# Designing a minibinder against a bacterial heme-binding protein

A lysine projects from a helix of the target, a heme-binding protein from Alphaproteobacteria, placing a positive charge beside an oily patch of methionine and leucine. A 68-residue minibinder is modelled over this site, meeting it mainly through its third helix.

Target sequence: MWTKLVLTTQDARHIMNAARVEATRRRLEVSIAVVDDAGILILLERLEGARLHTPDAATLKARTAAIARTTTATLQGQVSTNPALLSFPGRMPLSGGVPLVFQEHIVGGVGSSGAQPDEDEAVCQAALVALRELPING

Starting binder: SGETFREALEKLAERVAEGLAEKGFEELIEWLKENKGSKDSYDDLEVLVYLHQLPSPEAIVDFVKRYK

Predicted structure:
Amino acid sequence: MWTKLVLTTQDARHIMNAARVEATRRRLEVSIAVVDDAGILILLERLEGARLHTPDAATLKARTAAIARTTTATLQGQVSTNPALLSFPGRMPLSGGVPLVFQEHIVGGVGSSGAQPDEDEAVCQAALVALRELPING
Amino acid sequence: SGETFREALEKLAERVAEGLAEKGFEELIEWLKENKGSKDSYDDLEVLVYLHQLPSPEAIVDFVKRYK
Repeated sequence: MWTKLVLTTQDARHIMNAARVEATRRRLEVSIAVVDDAGILILLERLEGARLHTPDAATLKARTAAIARTTTATLQGQVSTNPALLSFPGRMPLSGGVPLVFQEHIVGGVGSSGAQPDEDEAVCQAALVALRELPING
Repeated sequence: SGETFREALEKLAERVAEGLAEKGFEELIEWLKENKGSKDSYDDLEVLVYLHQLPSPEAIVDFVKRYK
């Protein structure tokens, strides 16, 4: 058996804070979600002005990235050749979901909904940068 | 010009209430194709994908009522 790196709630708060700072800097009205590596929600933040569907959309994007182990932007590029991806239950293969990678291990996912595709992805990338800078806690 | 996304969603809700969900989604997909490239078109596509995830006709109707 192997040991497994687990994203703590404190780690999730840290990377959520980085995503929120980036979204605020860009003046975006988004929801941001952080999930564990099984795609289960840890934190959700709906920023002021974020539209009604965005909390659930952000969560689905985060889950999709964590489970598929790739960005949802990559999956969106595959939709034209595999439209069944749009109908897959519990998935949202649309840009704005990024796997959370720490020391080459996927520990979860982050998602953003409510902005343009590149803006949602940039919010997620800020979270990933903050994750990479975390120390390993014993 | 024409019909807004919210108006297209209201038509979907009517179809769903009539037991014609498949037709309603086909019509919404056609609306999205005809209105591609708007400022909100990506967000509207997310709403379409989200609506397919909802567990019941009632959930779809309730979402549309709240979507302003």

Every structure and binding outcome here is computed, not measured. Each variant is built on the running best, initially the starting binder, and compared with it. Substitutions are always in the binder.

1. Problem: What do Y42H and Q53M do together in the third helix? Solution: They are predicted to be tolerated, and the running best stays. Histidine keeps the tyrosine's hydrogen bonds to target Q76 and the S95 backbone, and adds packing against target L94 and S95. Methionine rests on target L60 but cannot replace glutamine's bonds to the target backbone at G90 and R91. Gains and losses may cancel.

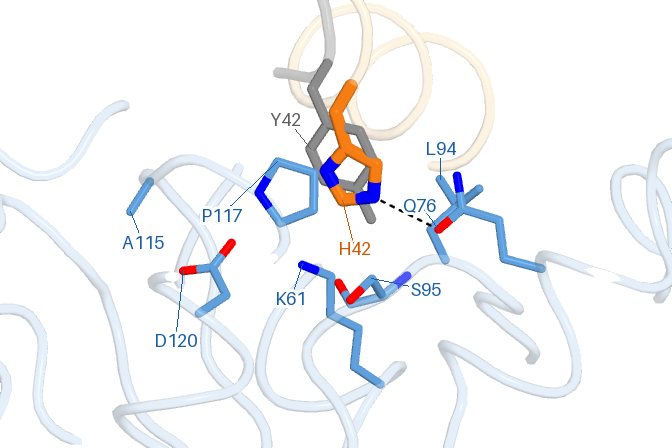
Y42H near target Q76, L94 and S95, with the old side chain gray, the new one orange and target residues blue. Dashes in these pictures mark polar contacts in a single prediction; only those that persist from model to model count as bonds in the text.

2. Problem: How does the shorter amide of Q53N fare? Solution: Predicted binding is essentially unchanged, so it is not kept. Asparagine still reaches the target backbone at G90 and R91, while leaning on target L60 instead of P89. Either amide seems able to serve this loop.

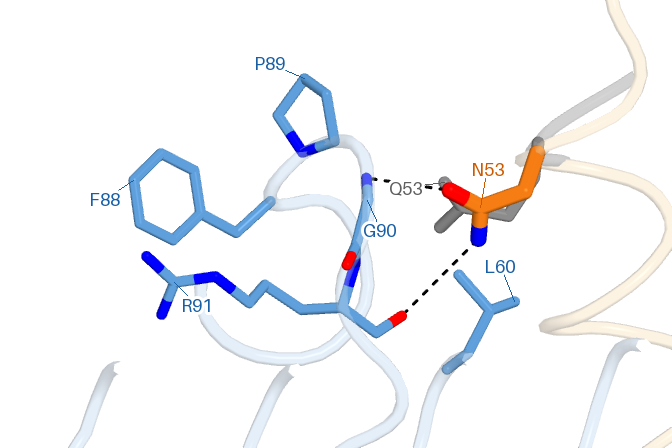
Q53N beside target L60, P89, G90 and R91.

3. Problem: What happens when Y42F and Y67F remove two hydroxyls? Solution: The pair is predicted to be tolerated, without displacing the running best. F42 gives up hydrogen bonds to target Q76 and S95 but lies against target L94, S95 and P117. In the binder's tail, F67 rests on target R51 instead of bonding to it. Neither hydroxyl appears essential.

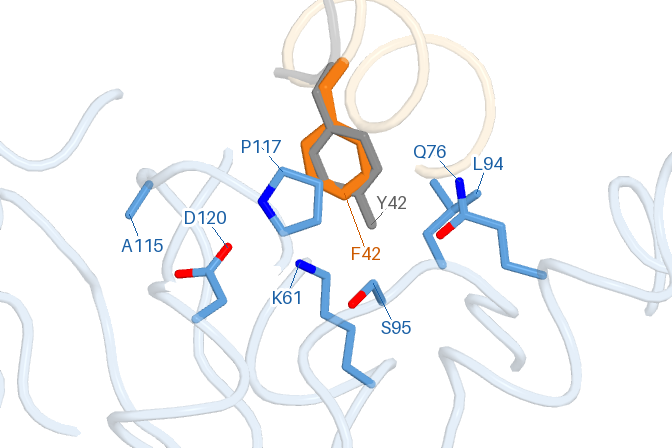
Y42F among target Q76, L94, S95 and P117.

4. Problem: What follows from E46Y in the third helix and R66V in the fourth? Solution: This variant is predicted to be severely damaging. Binder E46 normally forms a salt bridge with target K61 and a hydrogen bond with target S113, while binder R66 touches target L52. The variant cannot be placed reliably, so its contacts are unknown. A bulky neutral ring may suit the lysine poorly, but either substitution could contribute.

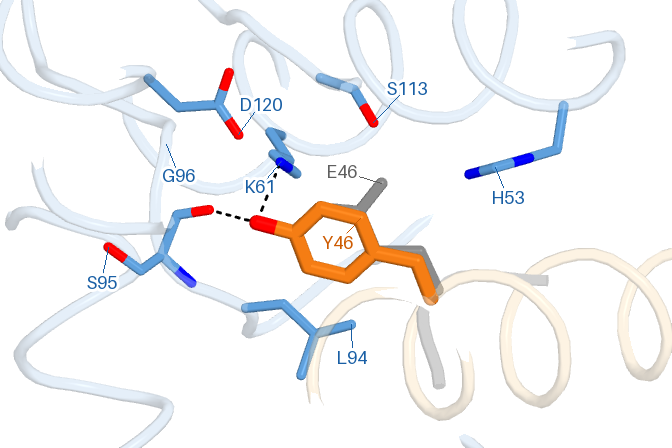
E46Y with target K61, L94 and S113.

5. Problem: How does the third helix respond to D44E with E46R? Solution: Together they are predicted to impair binding greatly. Again, no trustworthy arrangement of the complex emerges. Binder D44 only grazes target R51, whereas binder E46 pairs with target K61. Repulsion between arginine and that lysine is a plausible cause, though this variant does not isolate it.

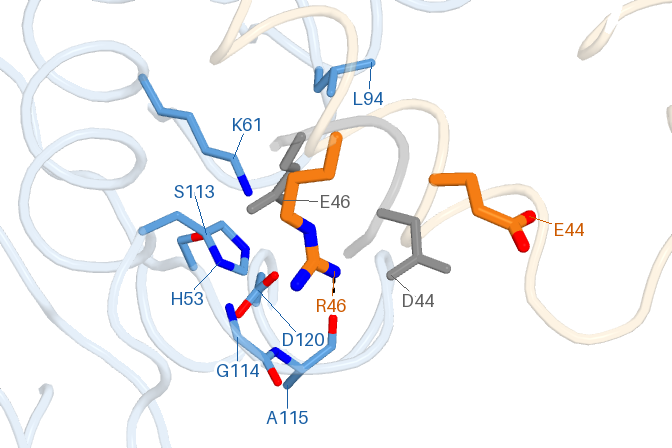
E46R and D44E with target H53, K61, S113 and D120.

6. Problem: What comes of combining Y42H with V49S? Solution: The combination is predicted to improve binding and becomes the running best. H42 nestles against target L94, S95 and P117, keeping the S95 backbone bond but losing the one to Q76. Two turns along, serine gives up valine's contact with target L94, retains M92 and adds a hydrogen bond to the target's L86 backbone. That bond may help, although V49S is not tested alone.

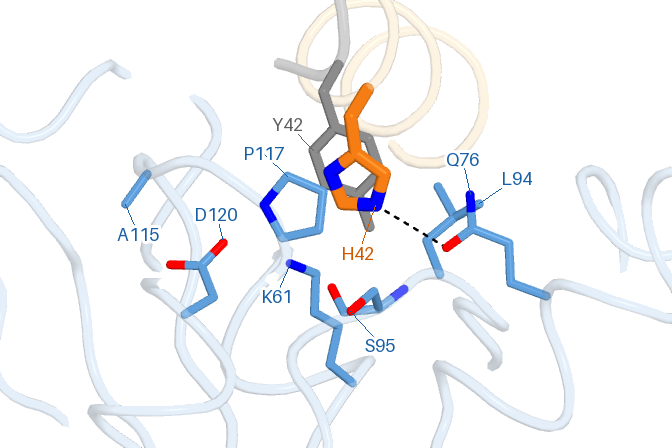
Y42H next to target L94, S95 and P117.

7. Problem: What is the effect of L20K in a loop and I29A in the second helix? Solution: They are predicted to be advantageous, and both join the running best. Neither position holds a steady contact with the target before or after. Binder Q53 even loses its bond to the target's R91 backbone, so the contacts do not explain the gain.

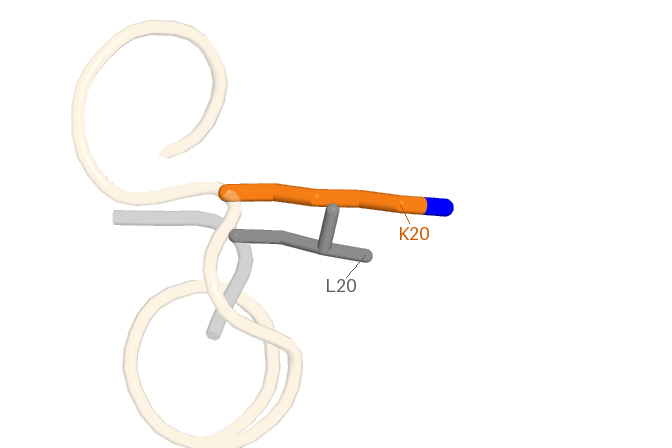
L20K, with no target residue close enough to draw.

8. Problem: How do the third-helix neighbours H52K and Q53M perform? Solution: They are predicted to be highly damaging. K52 hydrogen-bonds to target S87, where histidine simply packed. M53 keeps touching target L60 but forfeits bonds to the target backbone at F88 and G90, and binder S49 loses contact with target M92. Since Q53M was tolerated in another pairing, the lysine or the changed surroundings may matter.

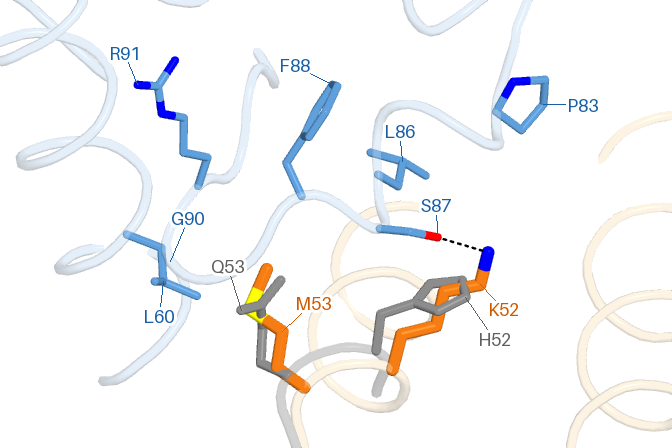
Q53M and H52K near target L60, S87, F88 and G90.

9. Problem: What about two loop substitutions, K39M and Y67Q? Solution: The pair is predicted to impair binding. The backbone hydrogen bond between binder position 39 and target Q116 disappears. Q67 only brushes target R51, which tyrosine both bonded to and lay against. Both edges of the interface seem to loosen, and their shares cannot be separated.

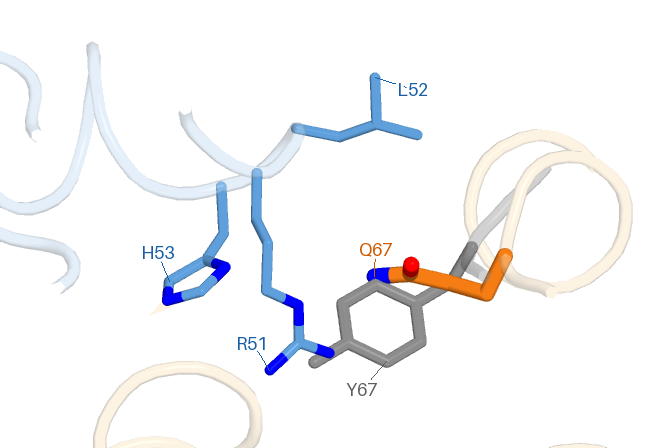
Y67Q beside target R51, L52 and H53.

10. Problem: Where do Y50Q in the third helix and F63Y in the fourth lead? Solution: This variant is predicted to be damaging. Q50 stays against target H53 and bonds to its backbone, but leaves target D56. Y63 largely loses phenylalanine's packing against target L52 and H53. New polar contacts, including a salt bridge from binder D40 to target R51, apparently cannot make up for the lost packing.

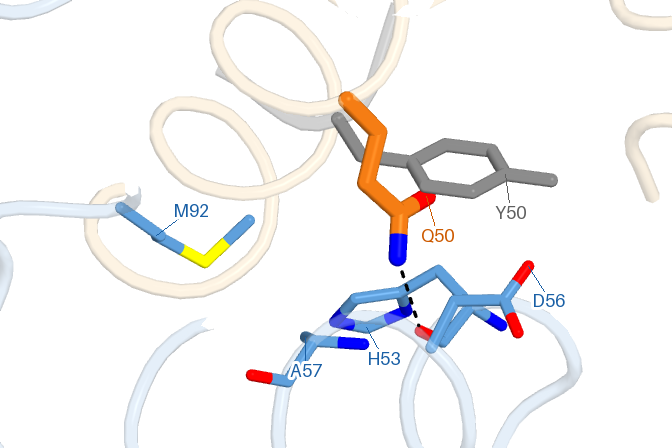
Y50Q with target H53, D56 and A57.

11. Problem: What does Y50R do opposite the target's acidic D56? Solution: It is predicted to impair binding sharply. Arginine forms a salt bridge with that aspartate but loses tyrosine's contact with target H53. One reading is that the position prefers nonpolar packing, and that stripping water from a charged group costs more than the bridge returns.

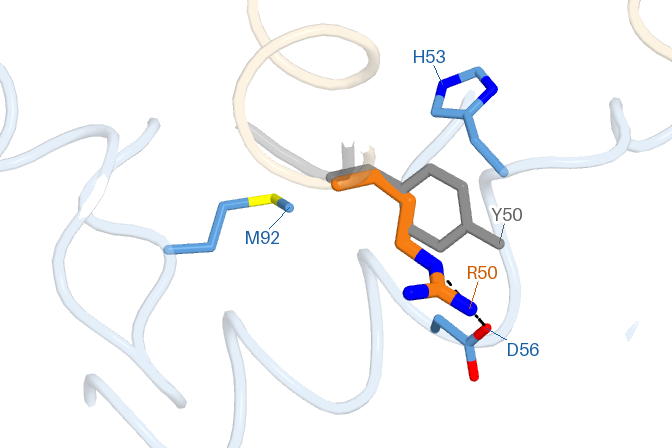
Y50R near target H53, D56 and M92.

12. Problem: How does E46M fare on its own? Solution: The substitution is predicted to be severely damaging. Methionine fits against target A57, K61, M92 and L94, yet supplies neither the salt bridge to K61 nor the hydrogen bond to target S113. Binder K39 and S49 also lose hydrogen bonds. With its own packing preserved, the position most likely misses the carboxylate.

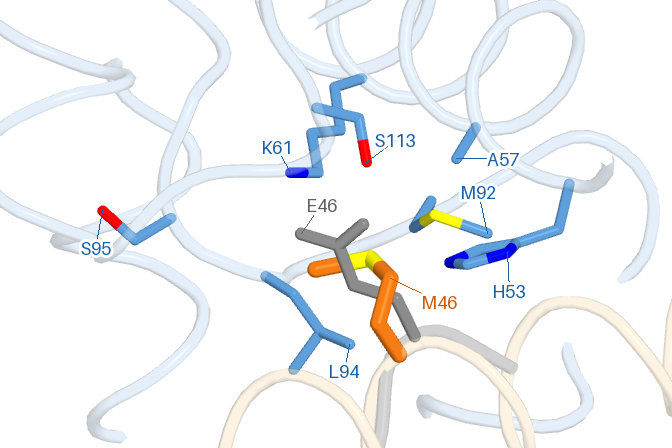
E46M among target A57, K61, M92, L94 and S113.

13. Problem: What happens when D43N removes a charge from the third helix? Solution: It is predicted to be advantageous and enters the running best. Asparagine keeps the hydrogen bond to target H53 and drops the salt bridge to target R51. No new contact accounts for the gain, though a neutral amide may be cheaper to bury than a carboxylate, especially near binder E46.

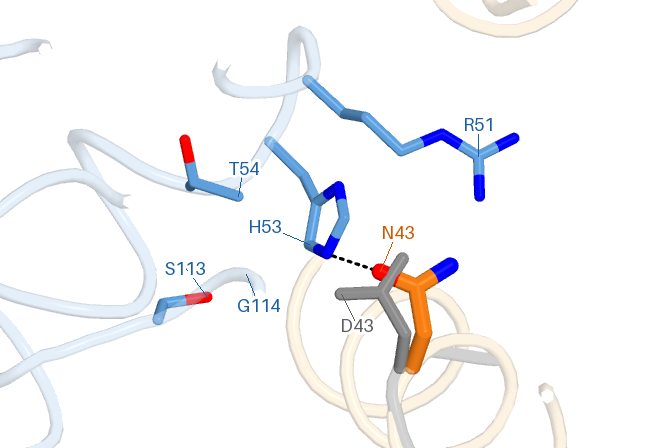
D43N beside target R51, H53 and G114.

14. Problem: What results from L45R in the third helix with F63N in the fourth? Solution: These substitutions are predicted to impair binding. R45 keeps contact with target L94 but loses L86, and N63 keeps target L52 but loses H53. Each puts a polar group where a hydrophobic side chain spanned neighbouring target residues, so either could be responsible.

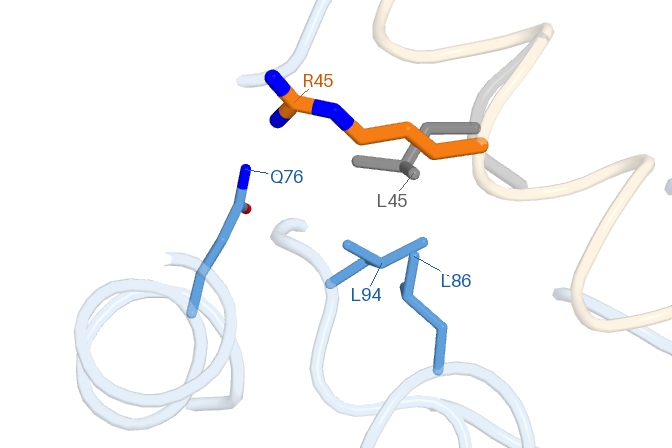
L45R with target Q76, L86 and L94.

15. Problem: How does Y50R behave alongside Y67R? Solution: The variant is predicted to be strongly damaging. R50 again pairs with target D56 while leaving target H53, and R67 loses tyrosine's hold on target R51. Binder F63 also comes away from target L52 and H53, suggesting that aromatic packing across this patch unravels.

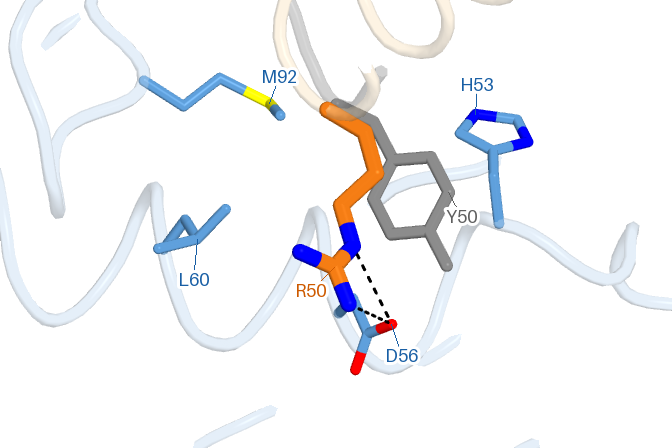
Y50R near target H53, D56 and L60.

16. Problem: What does shortening the acid with E46D do? Solution: It is predicted to impair binding. Aspartate retains the salt bridge to target K61 and the bond to target S113, but no longer packs against target K61, M92 or L94. Glutamate's extra methylene apparently lets it fill the site as well as match its charge.

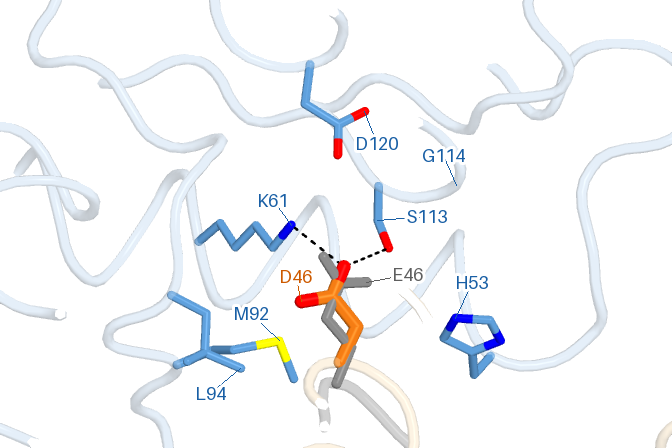
E46D among target K61, M92, L94 and S113.

17. Problem: What changes when Y50V replaces the ring with a small branched side chain? Solution: Valine is predicted to be tolerated, and the running best stands. It preserves packing against target H53 and D56 and adds A57. Nonpolar contact seems to count for more here than the ring or its hydroxyl.

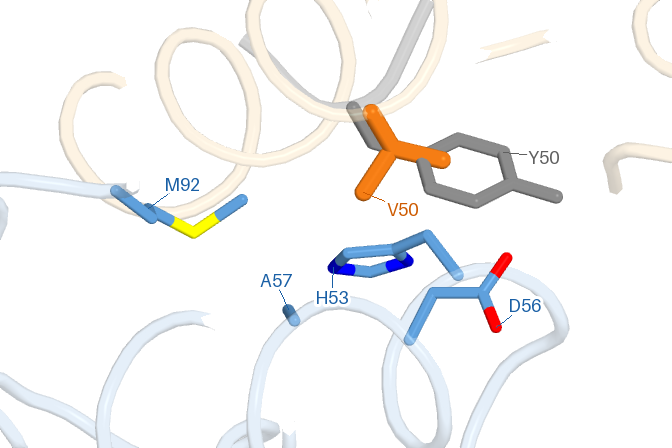
Y50V beside target H53, D56 and A57.

The best design overall carries L20K, I29A, Y42H, D43N and V49S. It is predicted to bind far better than the starting binder, and its interface is modelled with confidence.

Final binder: SGETFREALEKLAERVAEGKAEKGFEELAEWLKENKGSKDSHNDLEVLSYLHQLPSPEAIVDFVKRYK

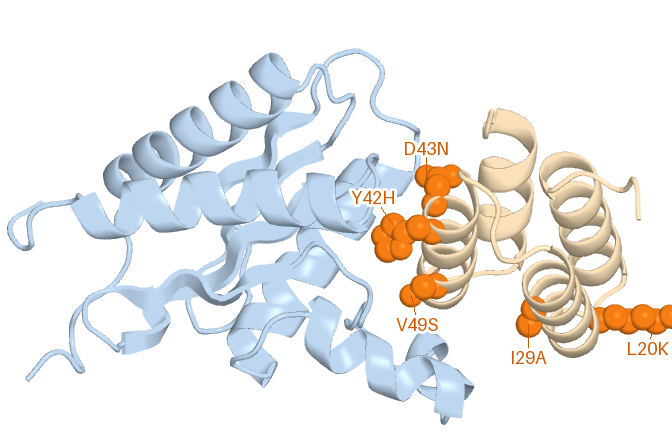
The final complex, with the target pale blue, the binder pale orange and side chains that differ from the start as orange spheres.

The predictions favor, above all, a glutamate at binder position 46, where it pairs with target K61, bonds to S113 and packs against M92 and L94. Keeping only the charge or only the packing falls short. Nearby, they favor a neutral amide at binder position 43, bonded to target H53. Histidine at binder position 42 and serine at 49 are favored as a pair, each bonding to the target backbone, although other aromatic rings also appear acceptable at 42. Either glutamine or asparagine suits binder position 53, facing the target loop around G90.

Around these polar contacts, the predictions favor nonpolar packing from the binder: tyrosine or valine at 50 and, on the weaker evidence of paired substitutions, leucine at 45, phenylalanine at 63 and an aromatic ring at 67. They argue against removing the acid at 46, placing arginine at 50, combining H52K with Q53M, and trading away the packing over target R51, L52 and H53 for extra polar contacts.